# Side-chain changes in a minibinder against a phage protein

The surface that the binder covered on its target, a phage protein, combined a largely hydrophobic helical patch, an adjoining strand edge and several basic side chains. The 68-residue minibinder laid its N-terminal loop along that strand and set its three helices around the patch.

Target sequence: MINMHVDLNIVDGDFVFNSSLSAGKLSAAKVIGQDVKHRIIESGLLVKLVKQRNVNGIAPVLTDLELEVEQDDRLKPGTILITYNSDKTLSIEAETKQYGIMKWAGA

Starting binder sequence: SNFNLEPLFKYLDEVEENGKPSEETLKKAFKAIDELVDNLGFSDDQIREILGPQYFQQWLQQRQRQQQ

Here is the predicted structure of the unmutated complex.
């Protein structure tokens, strides 16, 4: 069982939530974010994205990432948005069923 | 702020075009790789796939020296 934390874990680049949550709810919401992060990393799709890097190769990988993230039934279907920005950065957001919108804050 | 892929893209482009990255590009790629490991938990196998075996070993040696 993964230990739940109440700390603001900016060092890990975890998802950040847009709503005011109590400490107990924030701890539960962070578990969703951590699980989604682990799912993305274990999929190997970020490595594939880096290696394909041209515009025609990136879009299908982003679609596969969205489908991978949608497997988590704590997220609202159709709300997963993974964007490759013009500054060559990646943005990830999704709406949870219970805790509002989460976004990948980065380091 | 968002996850920045540019240093890795530049590394891969220079390897493809020139056979090897410039020293400046390699240093920036290693820093980006450190962030992938520290912030996202990338495995050694994933890093080796990005860098290839030669520069993966160089990155490992540099990281181990920083642990002294």
């Amino acid at each position: 069982m993964i230990n739940m934390h109440v700390d603001l874990n900016i060092v890990d680049g975890d998802f950040v939530f847009n709503s005011s949550l109590s400490a107990g709810k924030l701890s539960a919401a962070k578990v969703i974010g951590q699980d989604v992060k682990h799912r993305i990393i274990e999929s190997g799709l970020l490595v594939k994205l880096v290696k394909q890097r041209n515009v025609n190769g990136i879009a299908p990988v982003l679609t596969d990432l969205e489908l991978e993230v949608e497997q988590d039934d704590r997220l609202k279907p159709g709300t997963i948005l993974i964007t490759y920005n013009s500054d060559k950065t990646l943005s990830i957001e999704a709406e949870t069923k219970q805790y509002g919108i989460m976004k990948w804050a980065g380091a | 702020s968002n996850f920045n892929l540019e240093p890795l893209f530049k590394y891969l482009d220079e390897v493809e075009e020139n056979g090897k990255p410039s020293e400046e590009t390699l240093k920036k790629a290693f820093k980006a790789i450190d962030e992938l490991v520290d912030n996202l938990g990338f495995s050694d196998d994933q890093i080796r796939e990005i860098l290839g075996p030669q520069y993966f070993q160089q990155w490992l040696q540099q990281r181990q020296r920083q642990q002294q």

Every structure and every effect on binding described here was computed, not measured. Each variant carried one change to the binder and was compared with the baseline, the best design up to that point.

## 1. Position 6, first helix

The change p.Glu6Met gave a poorer predicted binder. Methionine touched target Lys88 just as glutamate had, and a few contacts appeared elsewhere, so the contacts did not explain the decline. This site may suit a polar side chain better.

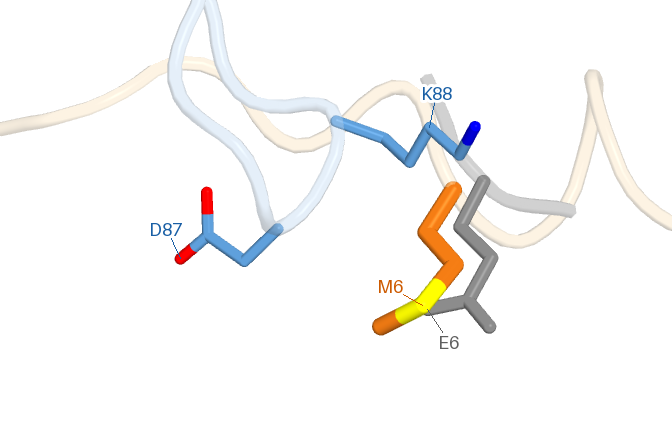
The change p.Glu6Met beside target Asp87 and Lys88, with the old side chain gray, the new one orange and target residues blue. The close-ups each come from a single predicted structure, whose polar contacts are dashed; the description keeps to bonds found in a majority of the models.

## 2. Position 12, first helix

With p.Leu12Met, predicted affinity was essentially unchanged. Leucine had rested against target Val50 and Arg53, while methionine met Lys51 and Arg53. One hydrophobic side chain apparently served as well as the other.

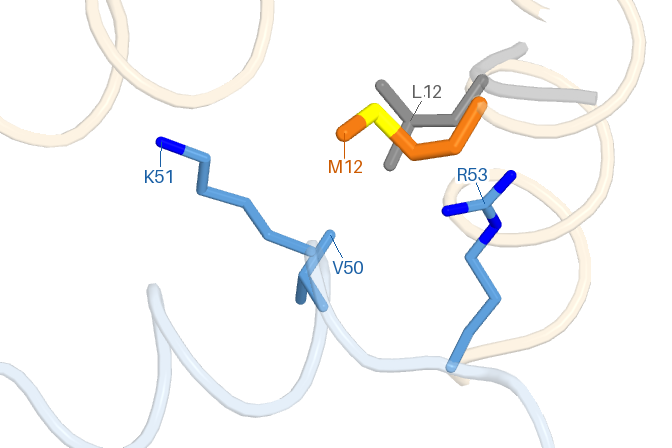
The change p.Leu12Met with target Val50, Lys51 and Arg53.

## 3. Position 3, N-terminal loop

The variant p.Phe3Leu ranked higher and became the baseline. Leucine kept the backbone hydrogen bond and side-chain contact with target Leu90 and also reached target Leu46, while binder Leu5 gained contact with Leu90. A branched side chain may have fitted between these leucines more easily than a flat ring.

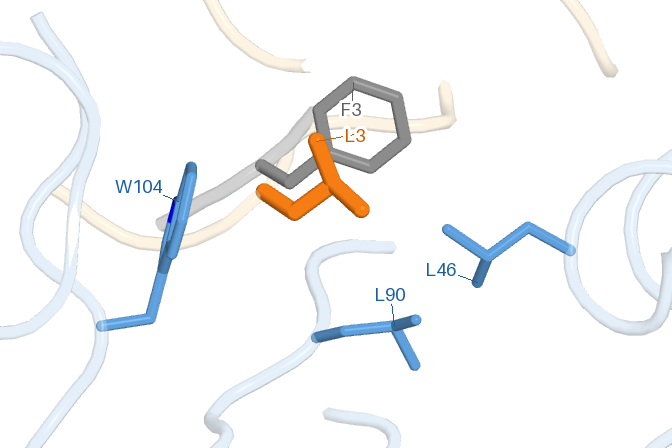
The change p.Phe3Leu with target Leu46, Leu90 and Trp104.

## 4. Position 49, third helix

Predicted affinity decreased with p.Glu49Met. Methionine still touched target Val47, and its backbone hydrogen-bonded to target Lys51, but glutamate's salt bridge to that lysine was gone. Leaving the lysine without a polar side-chain partner was a plausible cost.

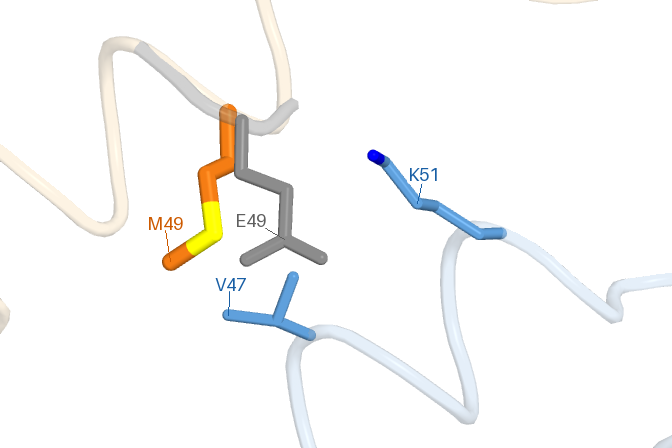
The change p.Glu49Met with target Val47 and Lys51.

## 5. Position 13, first helix

The variant p.Asp13Gln scored below the baseline. Aspartate had formed a salt bridge with target Arg53, whereas neutral glutamine found no lasting partner. The charge probably mattered, although the binder's N-terminal region also lost hydrogen bonds to target Lys88 and Ser91.

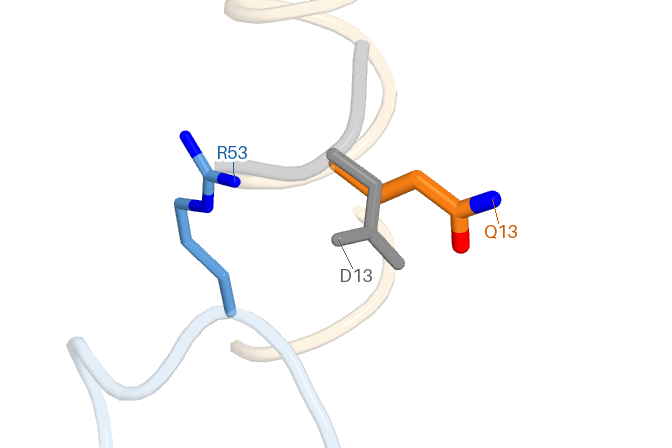
The change p.Asp13Gln with target Arg53.

## 6. Position 5, first helix

The change p.Leu5Val was predicted to be tolerated, without any gain. Valine preserved the backbone hydrogen bond to target Lys88 and the contact with Leu90, and added target Tyr84. Binder Leu3 lost touch with target Leu46, perhaps offsetting that addition.

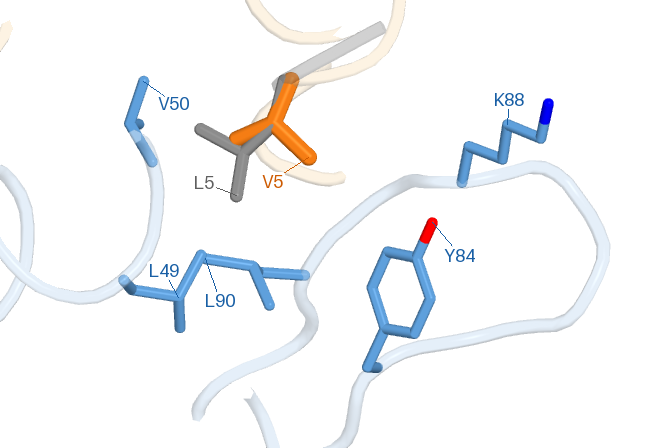
The change p.Leu5Val with target Val50, Tyr84, Lys88 and Leu90.

## 7. Position 40, second helix

The change p.Leu40Glu was predicted to be severely damaging. Leucine had nestled against target Lys37, Ile41 and Trp104. Glutamate gained a salt bridge to Lys37 and a hydrogen bond to Trp104 but lost Ile41. The new bonds probably could not repay the cost of putting a charge into a hydrophobic site.

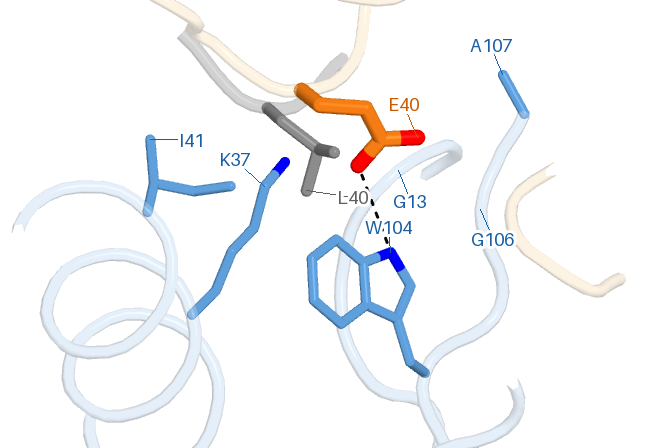
The change p.Leu40Glu with target Lys37, Ile41 and Trp104.

## 8. Position 2, N-terminal loop

The variant p.Asn2Ala ranked lower. Asparagine had hydrogen-bonded to target Thr89 and Ser91 and touched Leu90, while alanine kept only a contact with Thr89. The amide likely helped hold the loop against the strand in this baseline.

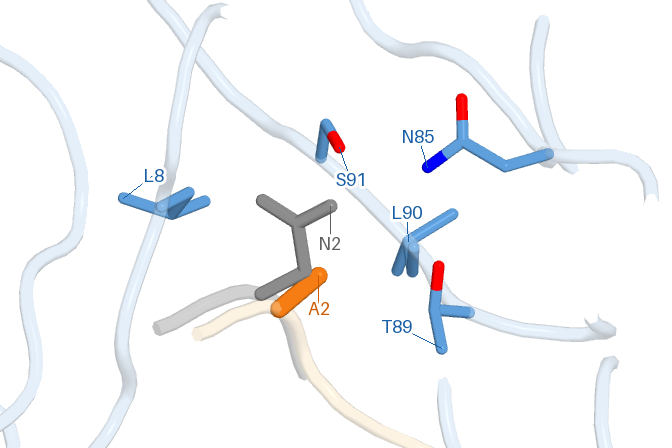
The change p.Asn2Ala with target Thr89, Leu90 and Ser91.

## 9. Position 9, first helix

Predicted affinity increased with p.Phe9Val, which was carried forward alongside Leu3. Phenylalanine had touched target Val50, Arg53, Ile58, Tyr84 and Lys88, and valine retained only Val50 and Lys88. Meanwhile, binder Leu5 reached target Val50 and binder Leu12 reached target Lys51, though some N-terminal contacts lapsed. Removing the ring may have let the helix settle better, but the contacts alone did not establish that.

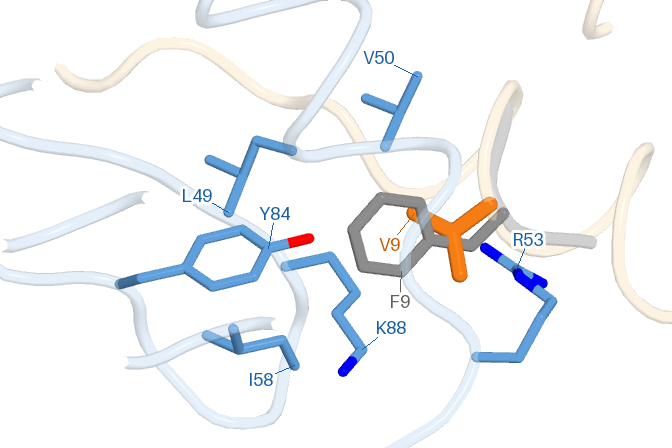
The change p.Phe9Val with target Val50, Arg53, Ile58, Tyr84 and Lys88.

## 10. Position 50, third helix

A far poorer predicted binder resulted from p.Ile50Gln. Isoleucine had lain against target Val47, but the glutamine variant could not be placed reliably on the target, so its contacts were unknown. A polar amide may have disrupted an important hydrophobic fit.

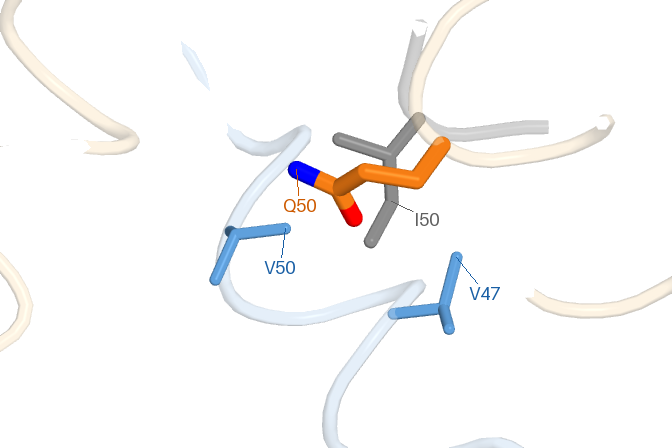
The change p.Ile50Gln, superimposed on the earlier design's pose, with target Val47 and Val50.

## 11. Position 6, first helix

The variant p.Glu6Arg ranked level with the baseline. Arginine touched target Lys88 as glutamate had, so a negative charge appeared unnecessary. Together with the methionine result, this suggested a preference for a hydrophilic side chain of either charge.

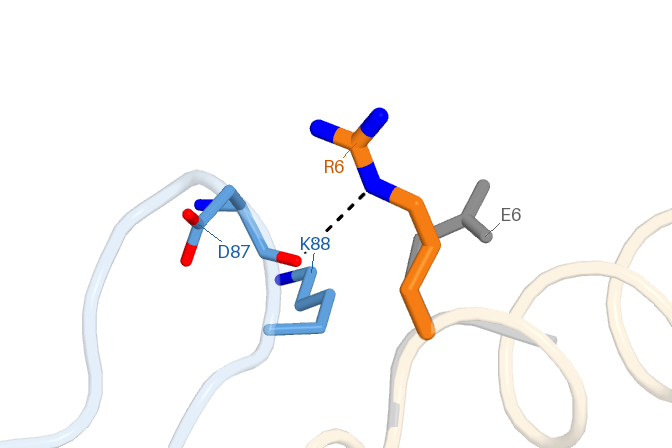
The change p.Glu6Arg with target Asp87 and Lys88.

## 12. Position 49, third helix

The change p.Glu49Ser left predicted affinity about where it was. Serine gave up the salt bridge and the contact with target Val47, yet hydrogen-bonded to target Lys51 through both side chain and backbone. Since methionine had fared worse, a polar partner for the lysine seemed to matter more than charge itself.

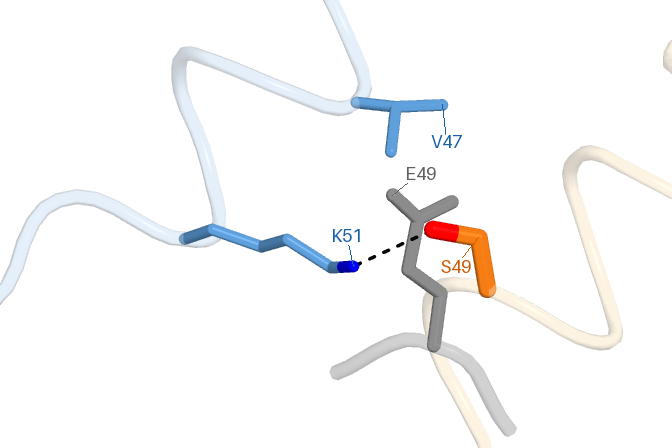
The change p.Glu49Ser with target Val47 and Lys51.

## 13. Position 46, third helix

Predicted affinity decreased sharply with p.Gln46Ile. Glutamine had hydrogen-bonded to the backbone of target Ile41 and leaned on target Val47. Isoleucine touched Ile41 but kept neither interaction. Covering a backbone polar group without satisfying it is costly, and that may have happened here.

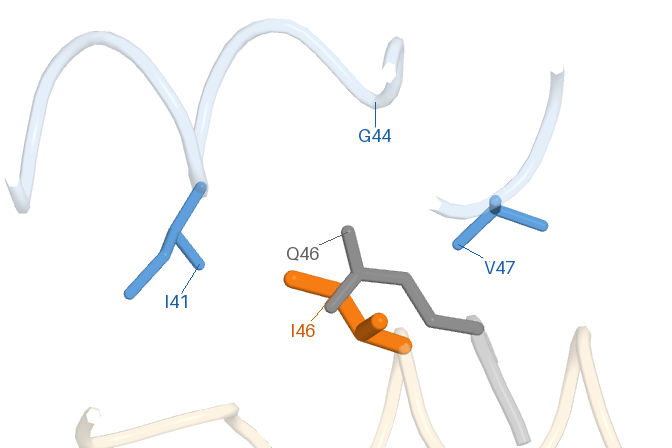
The change p.Gln46Ile with target Ile41, Gly44 and Val47.

## 14. Position 16, first helix

The variant p.Glu16His scored about the same as the baseline. Both side chains simply touched target Arg53 in this comparison. Neighbouring binder Glu17 formed a new salt bridge to the arginine, possibly compensating for the charge removed.

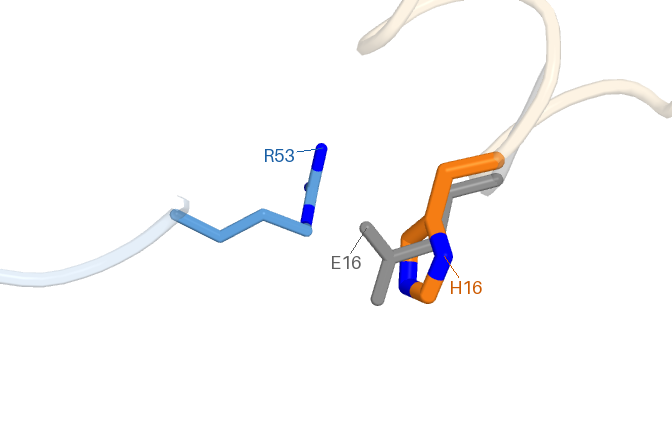
The change p.Glu16His with target Arg53.

## 15. Position 5, first helix

The change p.Leu5Phe was predicted to be advantageous and joined Leu3 and Val9 in the baseline. The backbone hydrogen bond to target Lys88 persisted. Where leucine had touched target Val50, the ring spanned Leu46, Val50 and Leu90, while binder Val9 lost Val50. Phenylalanine probably filled the space between the target's helix and strand more fully than leucine or valine.

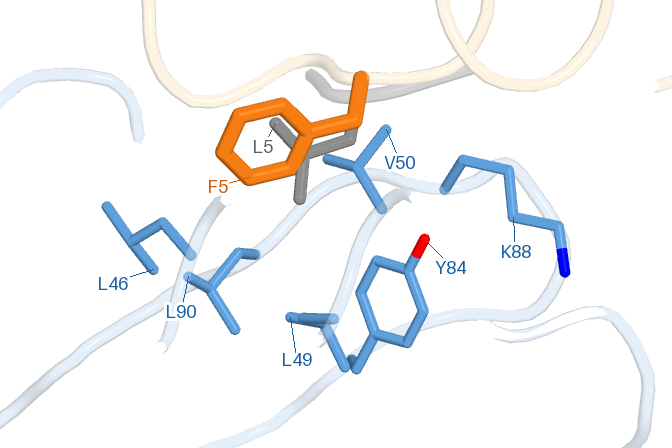
The change p.Leu5Phe with target Leu46, Val50, Lys88 and Leu90.

## 16. Position 50, third helix

The variant p.Ile50Trp scored below the baseline. Tryptophan extended isoleucine's contact with target Val47 to Val50 and Lys51, and hydrogen-bonded to the Val47 backbone. However, binder Phe42 lost Val47, and binder Glu49 lost its backbone hydrogen bond to Lys51. With the glutamine result, this suggested a site needing hydrophobicity of modest bulk.

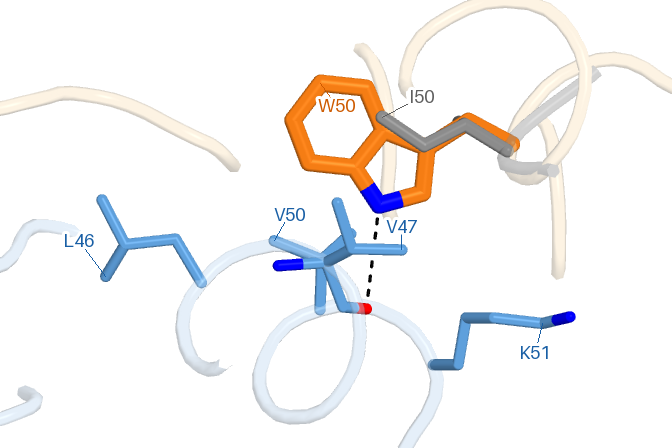
The change p.Ile50Trp with target Leu46, Val47, Val50 and Lys51.

## The final design and what the target favored

The best design combined p.Phe3Leu, p.Phe9Val and p.Leu5Phe. It was a far better predicted binder than the starting sequence, and its interface was modelled with confidence.

Final binder sequence: SNLNFEPLVKYLDEVEENGKPSEETLKKAFKAIDELVDNLGFSDDQIREILGPQYFQQWLQQRQRQQQ

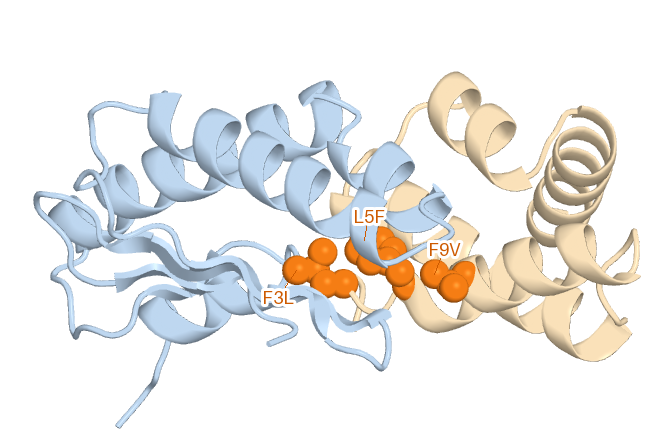
The whole final complex, with the target pale blue, the binder pale orange and side chains that differ from the start as orange spheres.

The predictions favored well-fitted hydrophobic side chains at the heart of the interface. Near the target's strand, that meant binder Leu3 against Leu90 and Trp104, Phe5 against Leu46, Val50 and Leu90, and a small valine at position 9. Backbone hydrogen bonds from binder positions 3 and 5 secured this region. Around target Ile41 and Val47, the predictions favored keeping binder Leu40 and Ile50. Their neighbour Phe42 also lay in the interface but was never varied.

The preferred polar groups were binder Gln46 for the backbone of target Ile41, an acid at position 13 for target Arg53, and glutamate or serine at 49 for target Lys51. Binder Asn2 outperformed alanine, although it made no steady contact in the final model. Positions 12 and 16 each accepted a substitute, and position 6 accepted either charge.

Above all, the predictions argued against glutamate at binder position 40, glutamine at 50 and isoleucine at 46. They also disfavored methionine at 6 or 49 and large rings at 9 or 50, where extra contacts did not bring a better predicted binder.